The starting design is a 124-residue nanobody set against a bacterial PilZ domain-containing protein.

Target: MTKSRVLKRHHLIYYLEVFDLETNGLLGHLVDITTRGIKLVSKERLPLNKTFILKLMLPEGYFQEKEIHFEGKSLWSSNDINPDFFDTGFEVTSLSLEERKILRKLIEQIGFND

Starting nanobody: EVQLVESGGGLVRAGGSLRLSCAASLRTSNFNIKTMGWFRQDPGKEREFVAAIFWAVGSTSYPDSVKGRFTISKDNARNAVYLQMNNLKPEDTAVYYCAVSDSYMLSAKYFDYWGQGTQVTVSS

The predicted pose of the binder on its target:
Amino acid sequence: MTKSRVLKRHHLIYYLEVFDLETNGLLGHLVDITTRGIKLVSKERLPLNKTFILKLMLPEGYFQEKEIHFEGKSLWSSNDINPDFFDTGFEVTSLSLEERKILRKLIEQIGFND
Amino acid sequence: EVQLVESGGGLVRAGGSLRLSCAASLRTSNFNIKTMGWFRQDPGKEREFVAAIFWAVGSTSYPDSVKGRFTISKDNARNAVYLQMNNLKPEDTAVYYCAVSDSYMLSAKYFDYWGQGTQVTVSS
């Protein structure tokens, strides 16, 4: 068998941490991502209608960068079936060329969110 | 074609303060500044990130080595940023560079335009 790297797509998505770049505080874990939006899960409710500079940690082995930074605005929140968890949807706008290239590569590598 | 002019460097004793200034000129540029920041460099080393302000959002970012001692601020009317450096230490001695980027990435390679640098020397 040739060396093939099997990406555990769902597991890697759930491992990826997302921080507030300004505070370095953990906001949650990535659940879904496109070039237009992301969805996080967290144990704490996040503020809504707030623009963050998000720091998304990237998987090792696929990227020169360890993290990507981009703007996202929290638009909605809902409870999970488990009331200890919250889902938050972010709108992603105004990506730079470099931010867009990295984000598209991530989406292609994980294969399930497009 | 963004030009950056730094000022405010100099010699100061440890524990002292300095304030650096940087003004951006955008005369013919369609460059969309998202991040304006400061880097510093010792001879023979790579440029080290010191502070950033994210222009539209207004938030800031600092590495742990300067957090709590350095403050970046902006003046929208002048397209300028300032770096207030308090409680200076000898290890803060470096050439300080102002830089601008059209992204939120903070590694030096993502900054497109740079000033000529201003020397900061902190004596013990």
């Amino acid at each position: 068998m040739t060396k093939s790297r099997v990406l555990k797509r769902h597991h890697l998505i759930y491992y990826l941490e997302v921080f507030d770049l300004e505070t370095n505080g953990l906001l949650g874990h990535l659940v879904d991502i496109t070039t237009r939006g992301i969805k996080l899960v967290s144990k704490e409710r996040l503020p809504l209608n707030k623009t963050f500079i998000l720091k998304l940690m990237l998987p090792e082995g696929y990227f020169q960068e360890k993290e990507i930074h981009f703007e996202g605005k929290s638009l909605w929140s809902s409870n999970d079936i488990n009331p200890d968890f919250f889902d938050t949807g972010f709108e992603v706008t105004s990506l730079s060329l470099e931010e867009r290239k990295i984000l598209r590569k991530l989406i292609e590598q994980i294969g399930f969110n497009d | 074609e963004v030009q950056l002019v730094e000022s405010g460097g100099g010699l100061v004793r440890a524990g002292g303060s300095l304030r650096l200034s940087c003004a951006a000129s955008l005369r013919t540029s369609n460059f969309n500044i998202k991040t304006m920041g400061w880097f510093r460099q010792d001879p023979g080393k790579e440029r080290e990130f010191v502070a950033a302000i994210f222009w539209a959002v207004g938030s800031t970012s600092y590495p742990d080595s300067v957090k709590g001692r350095f403050t970046i601020s902006k003046d929208n009317a002048r397209n300028a940023v300032y770096l207030q450096m308090n409680n200076l230490k000898p290890e803060d001695t470096a050439v300080y560079y102002c830089a601008v980027s059209d992204s939120y990435m903070l590694s030096a390679k993502y900054f497109d335009y740079w000033g000529q640098g201003t020397q900061v020397t902190v004596s013990s």

Numbering is sequential along each chain, not by an antibody scheme. Every structure and binding change here is a computational prediction, not an observation.

In the nanobody's CDR3, Tyr104 lies across target strand residues Ile53, His69, Phe70 and Glu71, hydrogen-bonding to Glu71 and, through its backbone, to His69 and Glu99. Met105 and Leu106 also meet His69, while Tyr110 reaches target Glu65 and Glu98. In CDR2, Phe54, Val57 and Ser59 cover target Leu21, Glu22 and Ile53. In CDR1, Lys34 hydrogen-bonds to target Ser94 and forms a salt bridge with the helical Glu99. This design is our first baseline.

## Design 1: positions 34, 61 and 106

Q: With Lys34→Leu, Ser61→Met and Leu106→Met, would the nanobody lose grip?

A: Yes, its predicted grip loosens sharply. Leucine cannot keep lysine's bonds to target Ser94 and Glu99. Met106 lets go of target His69, and Met61 in CDR2 only grazes target Leu21. The lost polar bonds are a plausible cause, but the changes cannot be separated.

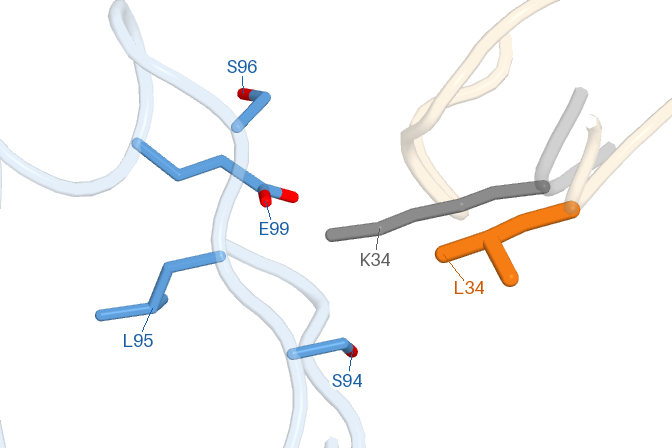
Lys34→Leu near target Ser94 and Glu99, with the old side chain gray, the new one orange and target residues blue. Each close-up shows one of several predicted models, with close polar atoms joined by dashes; a bond that most other predictions lack is treated as absent in the text.

## Design 2: positions 104 and 110

Q: How do Tyr104→Asp and Tyr110→Glu affect the favourability of binding?

A: It falls steeply in the prediction, and the model finds no reliable placement. Both tyrosines sat beside target glutamates, so their acidic replacements may be repelled. The baseline stays.

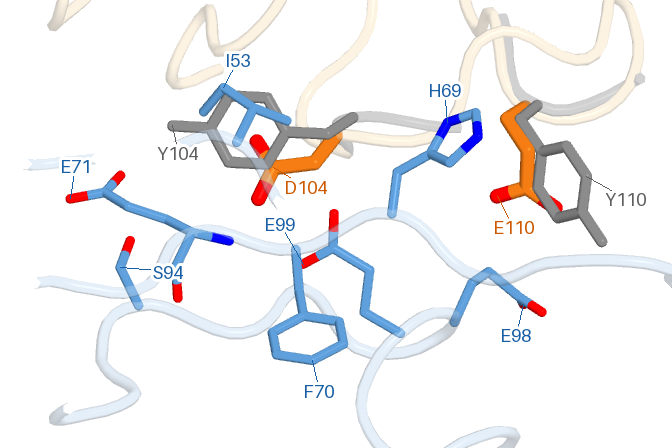
Tyr104→Asp and Tyr110→Glu, laid onto the earlier pose, near target His69, Glu71, Glu98 and Glu99.

## Design 3: positions 34, 102 and 103

Q: Do Lys34→Arg, Asp102→Pro and Ser103→Gly make a stronger or weaker binder?

A: Stronger, as modelled, and this becomes the baseline. Arg34 hydrogen-bonds to target Ser94 but lacks the Glu99 salt bridge. In CDR3, Pro102 brushes target Ser96 as aspartate did, and Gly103 touches Glu99 less than serine. The contacts do not explain the gain; shedding a negative charge or reshaping the loop may help.

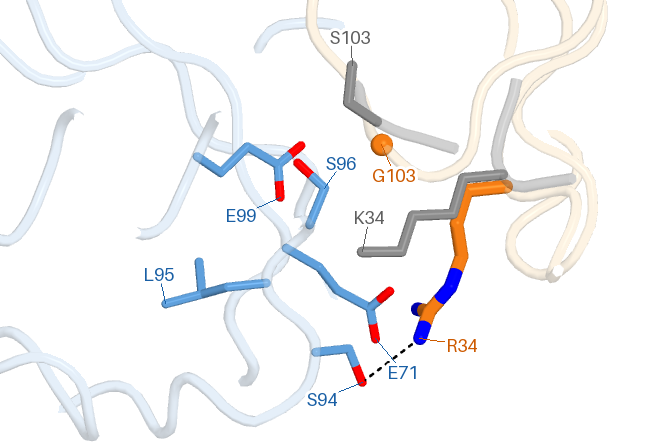
Lys34→Arg and Ser103→Gly near target Ser94, Ser96 and Glu99.

## Design 4: positions 34 and 105

Q: How would Arg34→Lys and Met105→Tyr change engagement with the target?

A: They greatly weaken predicted engagement, leaving the pose uncertain. The starting design accommodated Lys34, so suspicion falls on Tyr105, whose ring may not fit where flexible methionine met target Ile68 and His69.

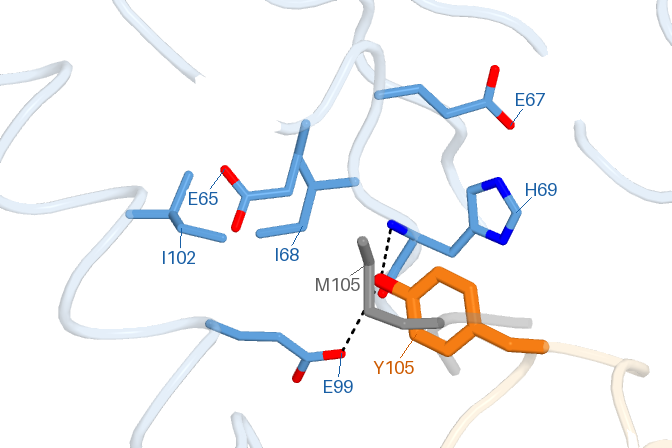
Met105→Tyr near target Ile68, His69 and Glu99.

## Design 5: positions 32 and 56

Q: Would Asn32→Asp and Ala56→Arg cost the nanobody grip?

A: No, its computed grip tightens, and both changes enter the baseline. Position 32 in CDR1 stays clear of the target. In CDR2, where alanine made no lasting contact, Arg56 forms a salt bridge with target Glu71, and neighbouring Val57 settles against target Ile53. The charge pairing is the likelier contributor, though it is not tested alone.

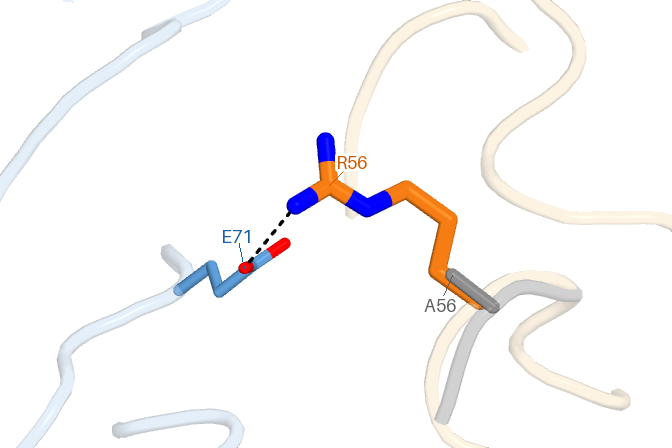
Ala56→Arg beside target Glu71.

## Design 6: position 34

Q: What does Arg34→Gln do to the favourability of binding?

A: It goes down in the model, so arginine stays. Arginine hydrogen-bonded to the backbone of target Ser94, which glutamine hardly reaches. This lone change suggests that length, positive charge or both matter here.

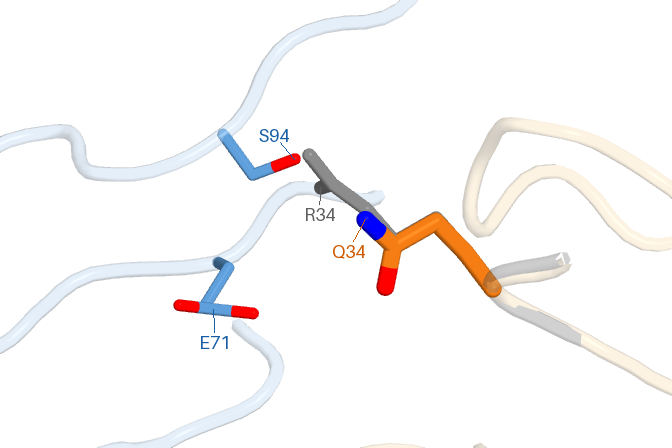
Arg34→Gln near target Glu71 and Ser94.

## Design 7: positions 54, 61 and 110

Q: Is a variant with Phe54→Arg, Ser61→Tyr and Tyr110→Thr stronger or weaker than the baseline?

A: Much weaker, by prediction. Arg54 gives up phenylalanine's fit against target Leu21 and Ile53, a hydrophobic patch poorly suited to a charge. Tyr61 finds no partner, and Thr110 trades the bond to target Glu65 for a backbone bond to Ser96. The nanobody shifts, and its Val57 and Ser59 lose contact too.

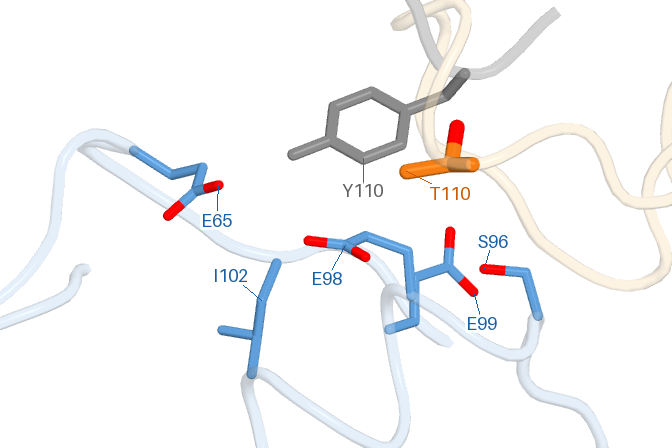
Tyr110→Thr near target Glu65, Ser96 and Glu98.

## Design 8: position 106

Q: How would Leu106→Ile alter engagement?

A: It weakens modelled engagement, so leucine stays. Both isomers rest against target His69, so the contacts offer no explanation. Isoleucine branches closer to the backbone, which may suit this CDR3 position less well.

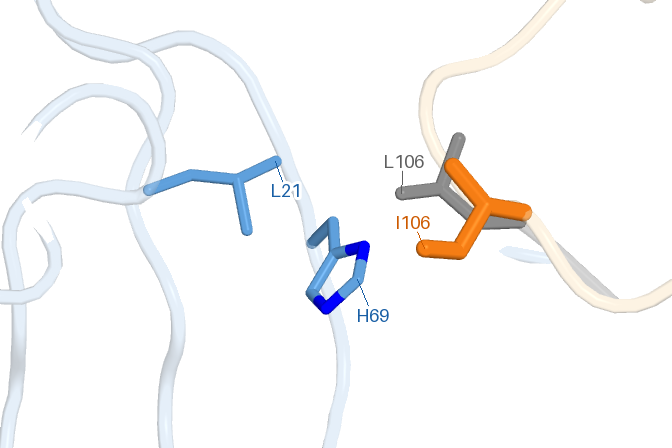
Leu106→Ile near target Leu21 and His69.

## Design 9: positions 54 and 105

Q: Would the nanobody lose grip with Phe54→Leu and Met105→Asn?

A: Yes, its expected grip loosens greatly. Leu54 leaves target Leu21 and only skims Ile53. Asn105 gains hydrogen bonds to target His69 and Glu99 but abandons Ile68. The pose moves, breaking Arg56's salt bridge. The new polar bonds apparently cannot repay these losses.

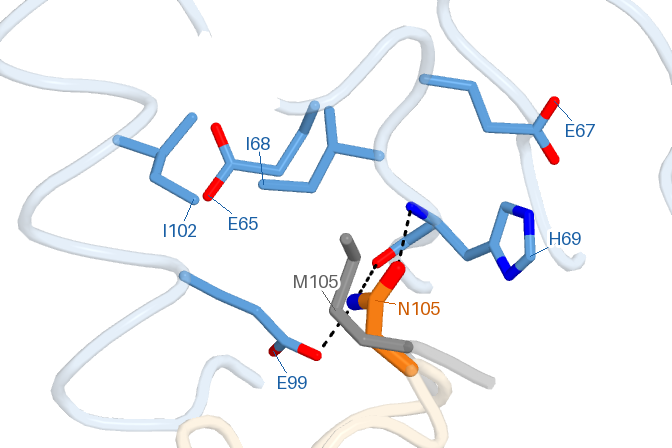
Met105→Asn near target Ile68, His69 and Glu99.

## Design 10: positions 34 and 103

Q: How is the favourability of binding affected by Arg34→Asn and Gly103→Gln?

A: It drops a long way in the prediction. Like glutamine before it, Asn34 loses the hydrogen bond to target Ser94. Gln103 presses against target Ser96, which glycine only brushed, and may crowd the loop.

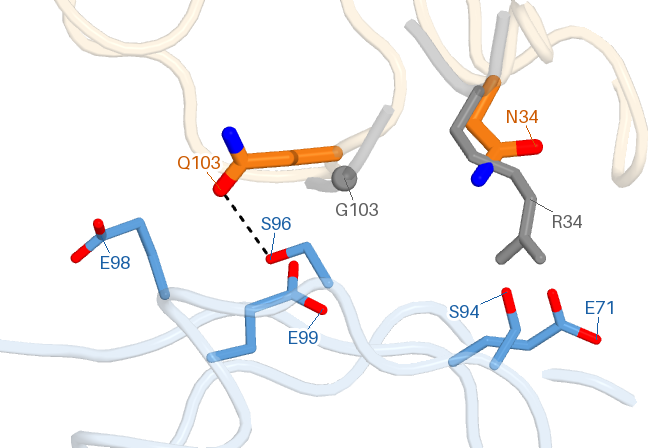
Gly103→Gln and Arg34→Asn near target Ser94, Ser96 and Glu99.

## Design 11: positions 34 and 105

Q: Do Arg34→Thr and Met105→His give a stronger or weaker binder?

A: Far weaker, as computed, with no trustworthy pose. Threonine is probably too short to reach target Ser94 as arginine does, and histidine puts a polar ring where methionine met target Ile68. Either could be responsible.

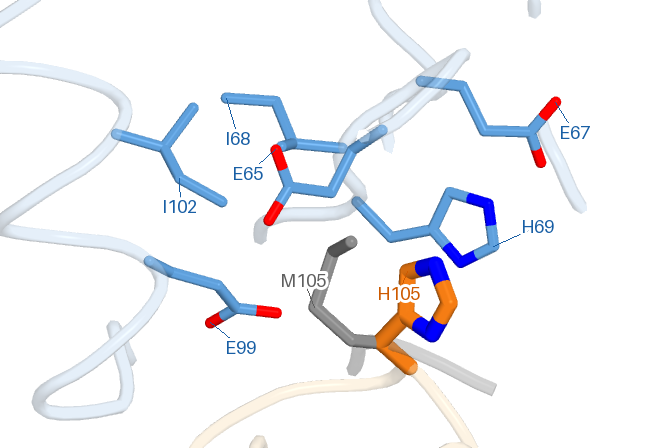
Met105→His near target Ile68, His69 and Glu99.

## Design 12: positions 34, 54 and 110

Q: What would Arg34→Lys, Phe54→Tyr and Tyr110→Asn do to engagement?

A: They weaken predicted engagement. Lys34 still bonds to target Ser94 and adds a salt bridge with Glu71, while Tyr54 preserves the ring's contacts. However, Asn110 loses target Glu65, and Leu106 slips off target His69. Those CDR3 losses may outweigh the gains.

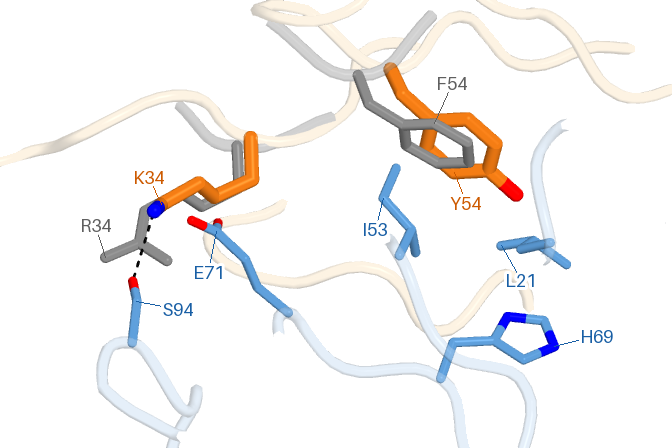
Phe54→Tyr and Arg34→Lys near target Leu21, Ile53, Glu71 and Ser94.

## Design 13: position 104

Q: Would Tyr104→Ala loosen the nanobody's grip?

A: No, the modelled grip tightens, giving a new baseline. The ring's contacts with target Ile53, Phe70 and Glu71 vanish, but the backbone bonds to His69 and Glu99 survive. In CDR2, Val57 now reaches target Glu71, and Thr60's backbone bonds to target Glu22. Removing the ring may let that loop settle closer.

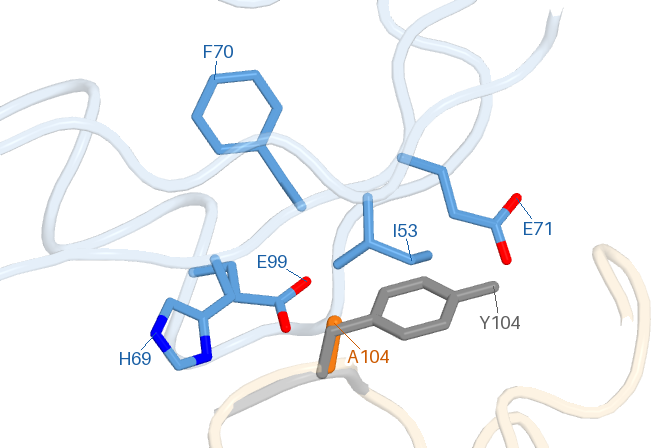
Tyr104→Ala near target Ile53, His69, Phe70, Glu71 and Glu99.

## Design 14: position 103

Q: How does Gly103→Tyr affect the favourability of binding?

A: Predicted favourability plunges. Tyr103 leans on target Ser96, and Arg34 rearranges to pair with target Glu99, but Tyr110 loses target Glu98. With only one change made, we can infer that this spot needs glycine's small size or backbone freedom.

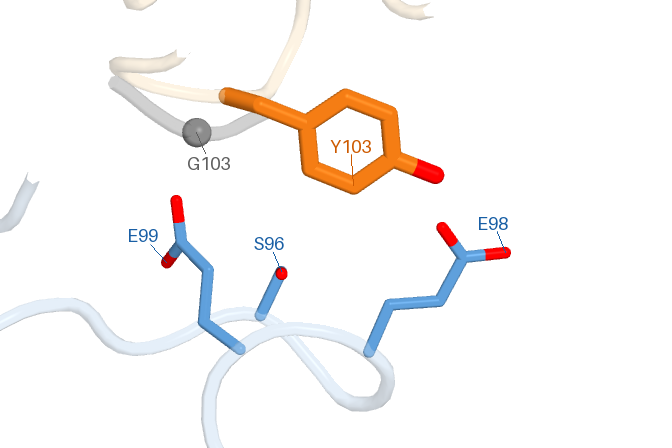
Gly103→Tyr near target Ser96, Glu98 and Glu99.

## Design 15: positions 103 and 104

Q: With Gly103→Asn and Ala104→Lys, is the binder stronger or weaker?

A: Much weaker in the model. Asn103 meets target Glu99, and Lys104 reaches well beyond alanine, bonding to target Ser94 and forming a salt bridge with Glu99. Thr60's bond to target Glu22 disappears. Despite the added contacts, bulk here may keep CDR2 from settling, and burying a charge can be costly.

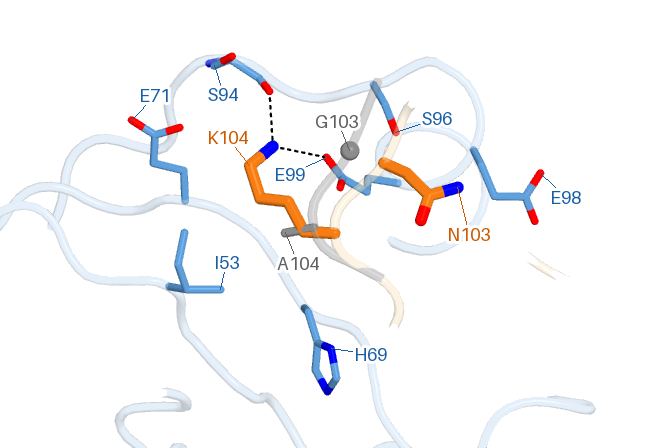
Ala104→Lys and Gly103→Asn near target His69, Ser94 and Glu99.

## Design 16: positions 56, 57 and 60

Q: How would Arg56→Gln, Val57→His and Thr60→His change engagement?

A: They weaken computed engagement, so the baseline stays. Arg56, by now only grazing target Glu71 and Ser94, gives way to a glutamine with no steady contact. His57 keeps target Thr51 and Ile53 but loses Glu71, and His60 retains the backbone bond to Glu22. Withdrawing from Glu71 may explain the decline.

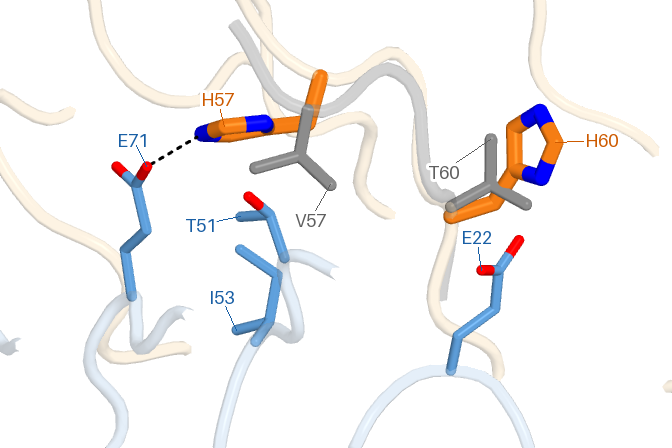
Val57→His and Thr60→His near target Glu22, Thr51, Ile53 and Glu71.

## What the predictions favor

The best overall is design 13, carrying Asn32→Asp, Lys34→Arg, Ala56→Arg, Asp102→Pro, Ser103→Gly and Tyr104→Ala. It is predicted to bind far better than the start, with a confidently modelled interface.

Final nanobody: EVQLVESGGGLVRAGGSLRLSCAASLRTSNFDIRTMGWFRQDPGKEREFVAAIFWRVGSTSYPDSVKGRFTISKDNARNAVYLQMNNLKPEDTAVYYCAVSPGAMLSAKYFDYWGQGTQVTVSS

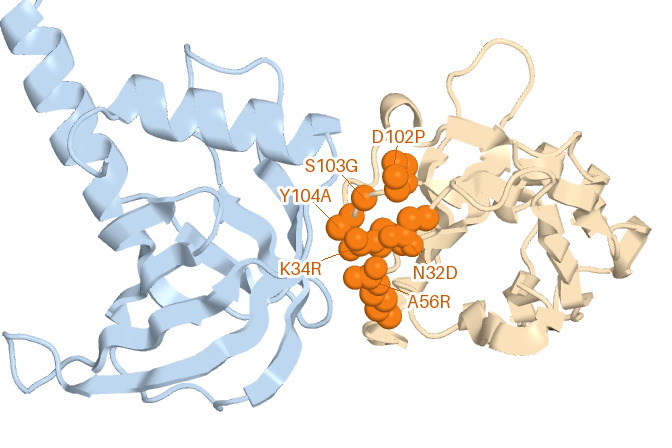
The final complex, with the target pale blue, the nanobody pale orange and side chains that differ from the start as orange spheres.

The predictions favor a compact CDR3, with glycine at 103 and alanine at 104, whose backbone bonds to target His69 and Glu99. Beside these, they favor flexible, hydrophobic Met105 against target Ile68, His69 and Glu99, Leu106 against His69, and Tyr110 spanning Glu65 and Glu98.

Elsewhere they favor an aromatic ring at 54 over target Leu21 and Ile53, Val57 on the neighbouring strands, and Ser59 and Thr60 against target Glu22. Long, positive side chains suit position 34, near target Ser94, and probably 56, near Glu71. Support for the choices at 54, 56, 57, 105 and 110 is less direct, since none is varied alone.

They disfavor shorter, neutral residues at 34, bulk at 103 and 104, isoleucine at 106 and, more tentatively, rings at 105 or acids facing the target's glutamates. Extra contacts or salt bridges do not ensure better predicted binding when they come at the cost of the fit elsewhere.